# Tuning a minibinder against a peptidase C39 domain

The target is a peptidase C39 domain-containing protein from Flavobacteriales, and the sequence used here may cover just one domain of it.

Target sequence: MIAQERSMSCVAACVRQYCKDLGISNILSEKKIFEIVGIKNLDEGLDELELLRILEDIFKDKEVIASNYFRNVGANFSEIAKDISKEGSWLASIHPLNGQKHAVIVDKIIENKVYIRDPWPIEGIGKGNGVEAIVNLDDFVYSWVKAGANKYKVK

The site has two neighboring patches. One is a loop carrying the target's Phe70, Arg71 and Val73, flanked by Asn68 on a strand and Phe77 on a helix. The other is a helical stretch presenting acidic Asp138 and Asp139, then Tyr142, Val145 and Lys146.

The binder is a helical, 69-residue miniprotein. Its second helix lies against the target's loop, and its third spans both patches.

Starting design: MTWFESLSEEDQQRFIDMVREIVNNGGDLRDIMDEAIELLDVDSLGKDDFRNFLDVAAEIAREVQAANQ

Folding the sequences together gives this model.
Amino acid sequence: MIAQERSMSCVAACVRQYCKDLGISNILSEKKIFEIVGIKNLDEGLDELELLRILEDIFKDKEVIASNYFRNVGANFSEIAKDISKEGSWLASIHPLNGQKHAVIVDKIIENKVYIRDPWPIEGIGKGNGVEAIVNLDDFVYSWVKAGANKYKVK
Amino acid sequence: MTWFESLSEEDQQRFIDMVREIVNNGGDLRDIMDEAIELLDVDSLGKDDFRNFLDVAAEIAREVQAANQ
């Protein structure tokens, strides 16, 4: 997993890794990704609309899917996440308890285990790589729904 | 004891009335979350309490939707 280079660049790192997963050979720098949306202050995070605009710019000739499942009051979010994951890897925003909003790649969900790639380096910003982790489905859903249950994918 | 059961009777009723009003006006979970954050600080809840919040809101929404059919 490509590590984020800045404290607020998790979205950019996820986009860089996702491009690499899709076989793009010229991976944009984090700075160039921020430039797509005209961001002047690299210490600010990228929001959901900005992530969509970045994906649409990079993947002009592909279908960019951005979905929001937060509209359904009675939704079964665990089953929704499982259904999304059946179609392959996707980008998710999460908001962990006592944490900041964050971006991760969800690769698969098997039973109650969510397999993620997290751009946050365990050794700290500028050190090492991001991580592959397995998190409990209930913990993921909690964090995902708090962030608005957003999904991003390129077909 | 669930998060909802731990609320005062006044706050329980305020939550019920808020969810009912939003759903009757065609609102969704985003509208409910925005109001519940201001009313009851639900964005600070831990996992089990947050799930209970969602479950109670869903139950109220189903009751409102059934009454409108």

Every structure and binding outcome here is computed rather than measured. Each round makes mutations in the template, the best binder design so far, and is judged against it.

## Round 1: L29Y and R30F

The L29Y/R30F variant is predicted to be a worse binder than the template. In the template's second helix, Leu29 nestles against the target's Phe70, Val73 and Phe77, while Arg30 hydrogen-bonds to target Asn68 and leans on Phe70. The variant has no reliable docked structure. Burying a hydroxyl or losing Arg30's hydrogen bond could each be costly.

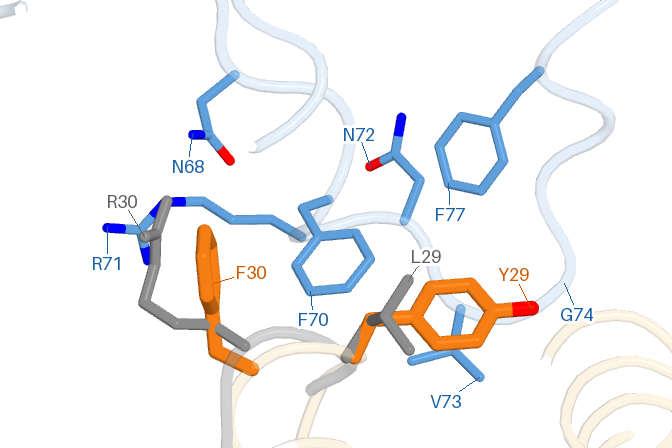
L29Y and R30F near target Asn68, Phe70, Val73 and Phe77, with old side chains gray, new ones orange and target residues blue. Here and below, any dashes link polar atoms that lie close in one sampled model; some don't hold up in repeat predictions, and the text doesn't count them.

## Round 2: L45F and F50W

It would seem that L45F with F50W lowers predicted affinity. The binder's loop residue Leu45 makes a backbone hydrogen bond to target Tyr142, and Phe50, in the third helix, rests on the target's Tyr142, Val145 and Lys146. The variant cannot be placed with confidence, perhaps because the larger side chains crowd this patch.

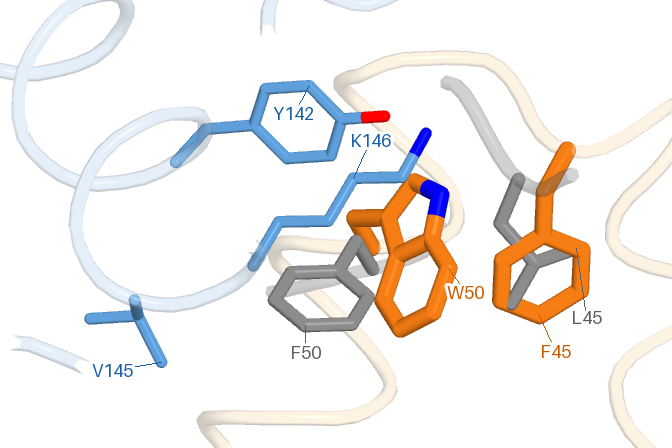
F50W and L45F beside the target's Tyr142, Val145 and Lys146.

## Round 3: L29F

The computed binding call for L29F is essentially no change. The binder's Phe29 still contacts target Phe70 and adds a backbone hydrogen bond to it, but gives up leucine's packing on Val73 and Phe77. Elsewhere, binder Leu54 settles onto the target's Phe77 and Val145, while binder Met33 slips off Phe70. The gains and losses appear to cancel, and the starting design remains the template.

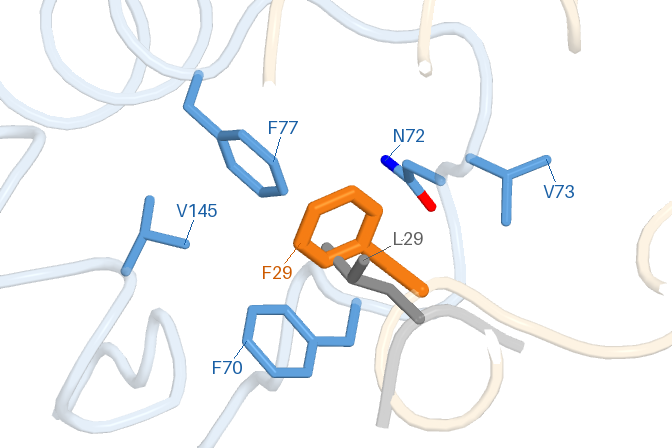
L29F among the target's Phe70, Val73, Phe77 and Val145.

## Round 4: L29N, F50Y, L54I and A61E

Judged against the template, the modelled hold of the L29N/F50Y/L54I/A61E variant is looser, and no convincing complex emerges. Three mutations bring polar groups to largely greasy contacts: position 29 by the target's Phe70, position 50 by its Tyr142, and position 61, in the third helix, by its Val73. Stripping water from those groups is a plausible cost. Binder Leu54 only grazes target Val145 in the template.

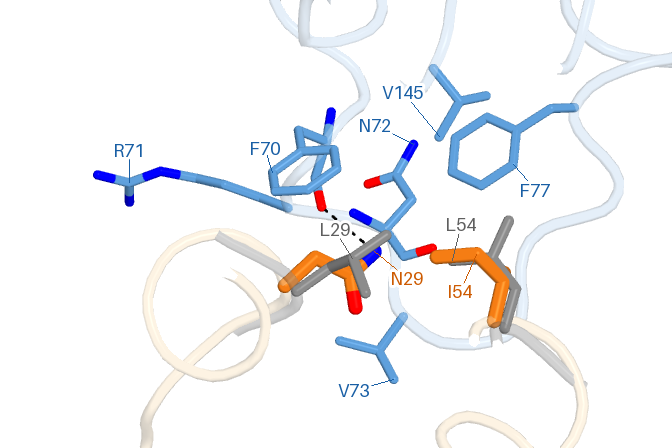
L29N and L54I with the target's Phe70, Val73, Phe77 and Val145.

## Round 5: D28N, I32K, L45M and K47I

Together, D28N, I32K, L45M and K47I are predicted to disfavor binding. The binder's Asp28, in a loop, sits against target Arg71, and its Lys47 forms a salt bridge with target Asp139. Both lose their charges, while I32K adds one where the second helix meets the target's nonpolar Val73. The variant's placement is uncertain, so no single cause can be picked out.

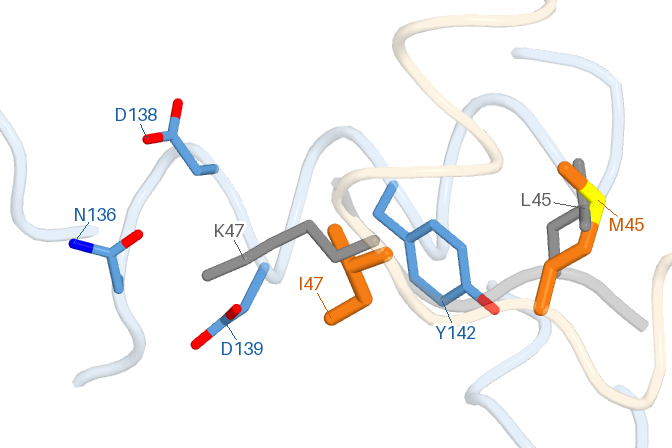
K47I and L45M laid onto the earlier design's pose, near target Asp138, Asp139 and Tyr142.

## Round 6: R30M, D43I, L45I and A57E

The R30M/D43I/L45I/A57E variant is expected to bind less well than the template, and it lacks a dependable pose. Methionine cannot reproduce binder Arg30's hydrogen bond to target Asn68. The two β-branched isoleucines may distort the binder loop whose backbone bonds to the target's Lys146 and Tyr142, and A57E puts a charge near target Val73.

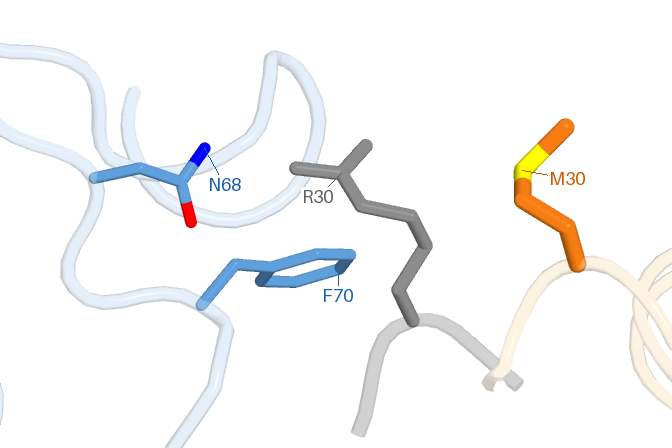
R30M laid onto the earlier design's pose, beside target Asn68 and Phe70.

## Round 7: M33Y

M33Y appears to leave predicted affinity lower. The binder's Met33 reaches from the second helix to target Phe70, and with tyrosine there the complex no longer models convincingly. A rigid ring may fit this template less easily than flexible methionine, though no contacts are available to confirm it.

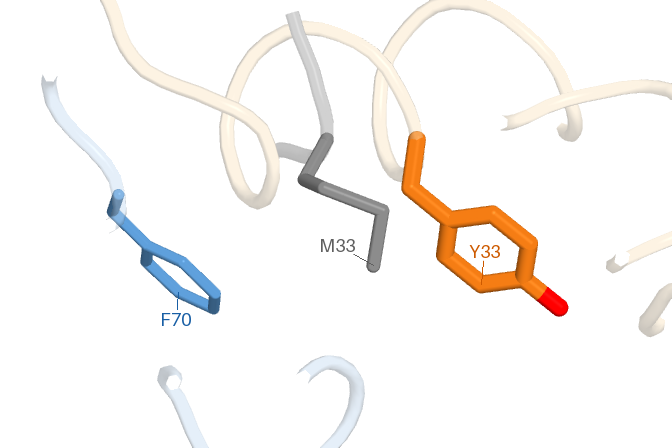
M33Y next to the target's Phe70.

## Round 8: L29F, D34E, K47P and R51L

The computed call for L29F, D34E, K47P and R51L together is a large gain. Early in the binder's third helix, Pro47 trades lysine's salt bridge with target Asp139 for packing on the target's Leu97 and Tyr142. Leu51 likewise gives up arginine's salt bridge with target Asp138, lying against that residue and Val141 instead. Binder Phe29 and Leu54 behave as in round 3, and Glu34 makes no steady contact with the target.

Exposed salt bridges often contribute little, whereas covering nonpolar surface can contribute a lot, and proline is well tolerated at the start of a helix. Since L29F alone was neutral, positions 47 and 51 are the likeliest explanation, but neither is tested separately. All four mutations enter the template.

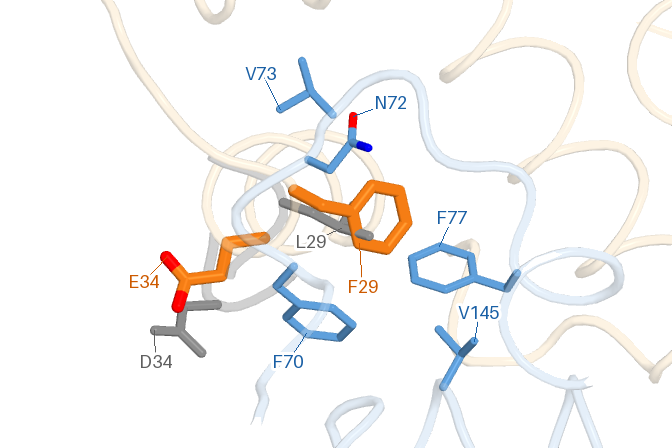
L29F and D34E, shown with target Phe70, Val73, Phe77 and Val145.

## Round 9: I32F and F50W

Compared with the new template, the I32F/F50W variant's predicted hold is far looser, with no trustworthy pose. Both mutations enlarge side chains already in contact: binder Ile32 on target Val73, and binder Phe50 on the target's Tyr142, Val145 and Lys146. As in round 2, tryptophan may be too big, but again it has company.

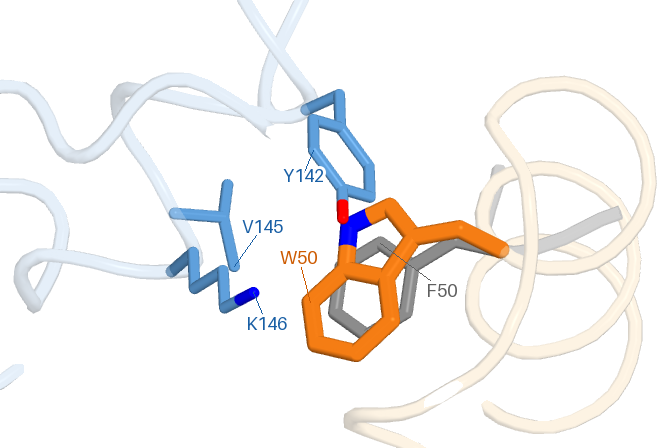
F50W against the target's Tyr142, Val145 and Lys146.

## Round 10: F29M and L51F

F29M with L51F strongly disfavors binding in the model. The binder's Met29 keeps the backbone bond and packing with target Phe70, and also reaches Val73. Binder Phe51 retains target Val141 and exchanges Asp138 for Tyr142. These modest shifts do not explain so large a drop.

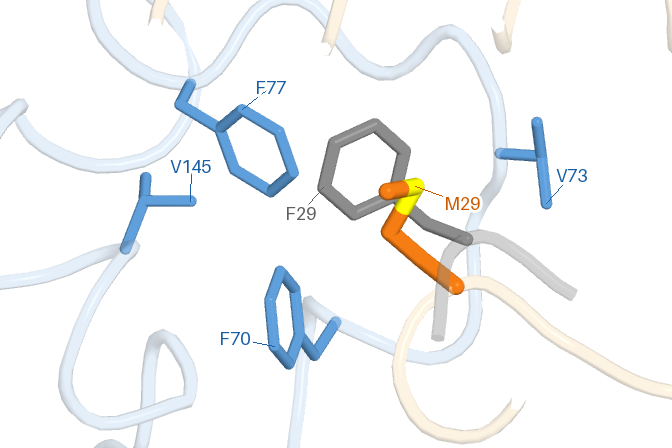
F29M among target Phe70, Val73, Phe77 and Val145.

## Round 11: D43A, L45I, A58G and A61L

The D43A/L45I/A58G/A61L variant is predicted to be a much worse binder, and it finds no clear docking position. The binder's Ala58 and Ala61 lie against the target's Gly74 and Val73, respectively. Glycine removes a methyl group and tends to destabilize helices, while leucine may overfill a close approach. The other two mutations alter the binder loop that hydrogen-bonds to target Lys146. Any of these could contribute.

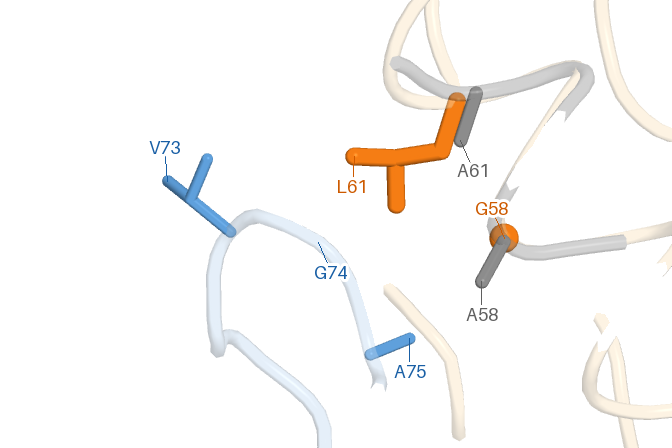
A58G and A61L facing the target's Val73, Gly74 and Ala75.

## Round 12: F29A

F29A, it seems, leaves predicted affinity far lower. The binder's Ala29 preserves the backbone bond to target Phe70 and still touches it, but binder Ile32 loses target Val73. As the only mutation, it suggests that the backbone bond is not enough: a methyl group probably leaves unfilled the hydrophobic space that leucine or phenylalanine can occupy.

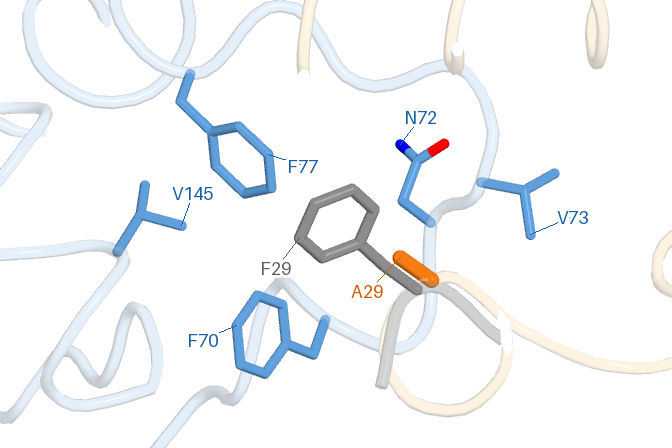
F29A with target Phe70, Val73, Phe77 and Val145.

## Round 13: M33Y

The computed call for M33Y on this template is a gain. Binder Met33 now only brushes target Phe70, whereas Tyr33 packs against it, ring to ring. Binder Arg30 gains a backbone bond to Phe70 and Asp28 meets target Arg71, although binder Ile32 and Ala61 lose target Val73.

The same mutation was a predicted loss in round 7, when methionine already made good contact. The round 8 mutations may have opened room for the ring. M33Y joins the template.

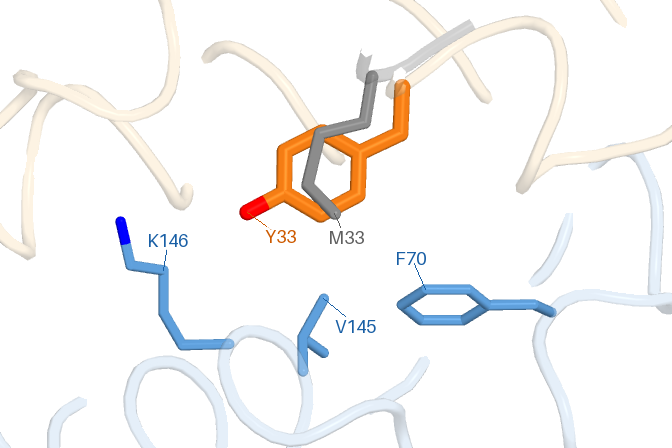
M33Y with the target's Phe70, Val145 and Lys146.

## Round 14: I32M and Q65V

Against the template, the modelled hold of the I32M/Q65V variant is much looser. Binder Met32 reaches target Val73, which Ile32 no longer steadily touches, while Val65, late in the third helix, loses glutamine's contact with it. Binder Tyr33 comes off target Phe70, and Arg30's backbone bond goes too. The binder seems to shift toward Val73 at the expense of Phe70.

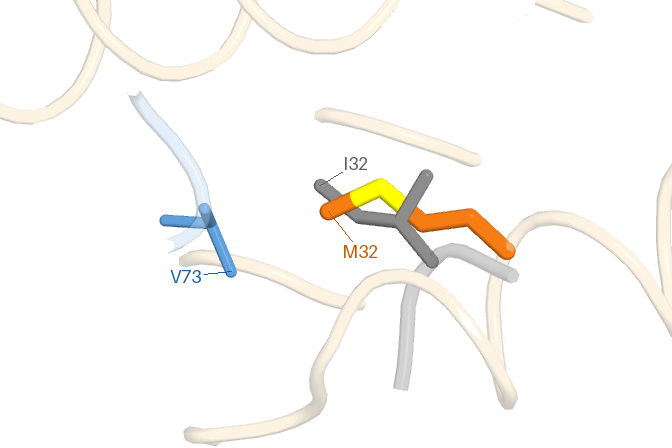
I32M beside target Val73.

## Round 15: F29M and V64I

F29M with V64I is predicted to weigh heavily against binding. Binder Met29 keeps phenylalanine's contacts with the target's Phe70 and Phe77, and position 64 makes no steady contact either way. Elsewhere, binder Val23 loses target Val73, Arg30 loses its backbone bond, and binder Asp48 comes close to the like-charged target Asp138. With round 10, this hints that flexible methionine is a poor stand-in for the ring, though it is never tested alone.

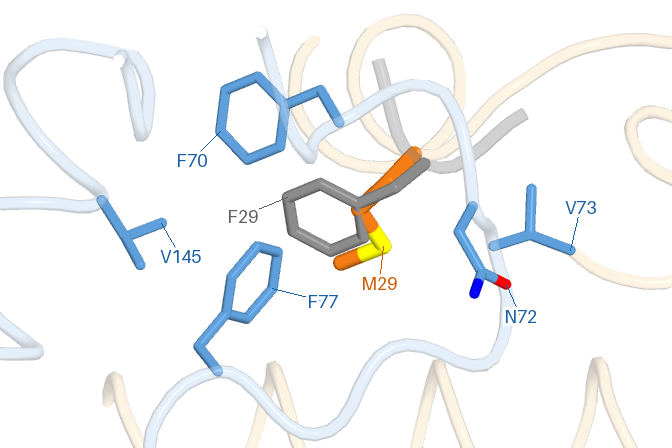
F29M near the target's Phe70, Val73 and Phe77.

## Round 16: I32M and L40F

The I32M/L40F variant is a better predicted binder than the template. Binder Met32 again reaches target Val73, as do binder Phe29 and Ala61, and this time Tyr33 stays on target Phe70. The backbone bonds to Phe70 give way to one between binder Phe29 and target Arg71.

Phe40, in the binder's second helix, has no steady target contact, so any effect is probably indirect. The contrast with round 14 could reflect adding Phe40, keeping Gln65, or both. Both mutations are carried forward.

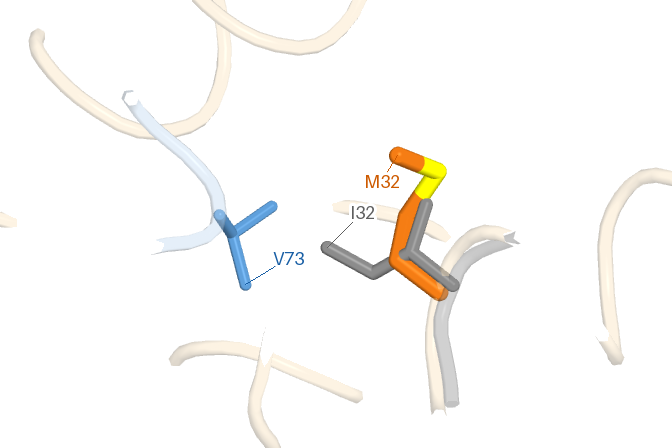
I32M alongside the target's Val73.

## Round 17: I22R

It would seem that I22R sharply lowers predicted affinity. Ile22, in the binder's first helix, makes only glancing contact with target Val73, yet the variant has no credible bound pose. A charged side chain here may disturb the binder's own packing or the nonpolar surroundings of Val73.

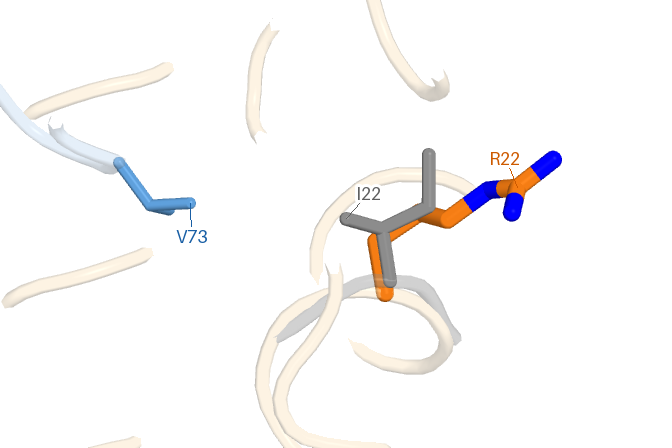
I22R near target Val73.

## The final design

The best design overall comes from round 16. It carries L29F, I32M, M33Y, D34E, L40F, K47P and R51L, has a confidently modelled interface, and is predicted to bind far better than the starting design.

Final design: MTWFESLSEEDQQRFIDMVREIVNNGGDFRDMYEEAIELFDVDSLGPDDFLNFLDVAAEIAREVQAANQ

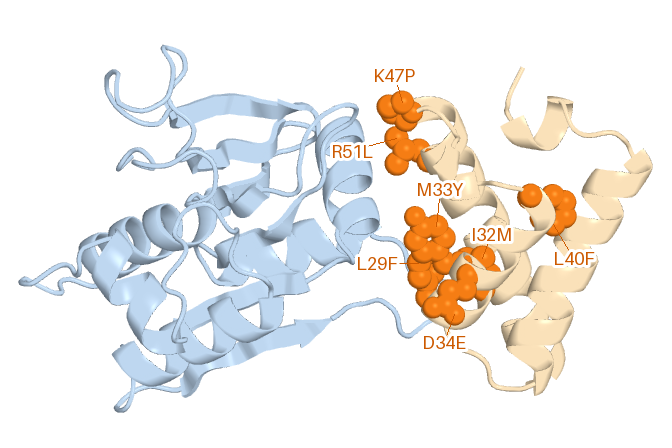
The final complex, with the target pale blue, the binder pale orange and side chains that differ from the start as orange spheres.

## What this target wants from a binder

At the target's loop, the predictions favor a bulky hydrophobe at binder position 29, where phenylalanine meets the target's Phe70, Val73 and Phe77. Binder Val23, Met32 and Ala61 gather around Val73, while Arg30 and Tyr33 cover Phe70, the tyrosine helping only in the later template. At the edge, binder Arg62 and Gln65 hydrogen-bond to the target's Gly74 backbone and Asn72, respectively.

At the target's helix, the predictions favor nonpolar packing over the original salt bridges. The binder's Pro47, Phe50, Leu51 and Leu54 cover the surface around target Val141, Tyr142 and Val145, and binder Asp43 pairs with target Lys146.

The clearest things to avoid are alanine at binder position 29 and arginine at 22. Tested only in combinations, methionine or polar residues at 29, larger rings at 50, replacements for Arg30 or Gln65, and mutations at 43 and 45 all accompany predicted losses. Extra contacts alone do not guarantee a predicted gain, and a mutation's value can change with the template around it.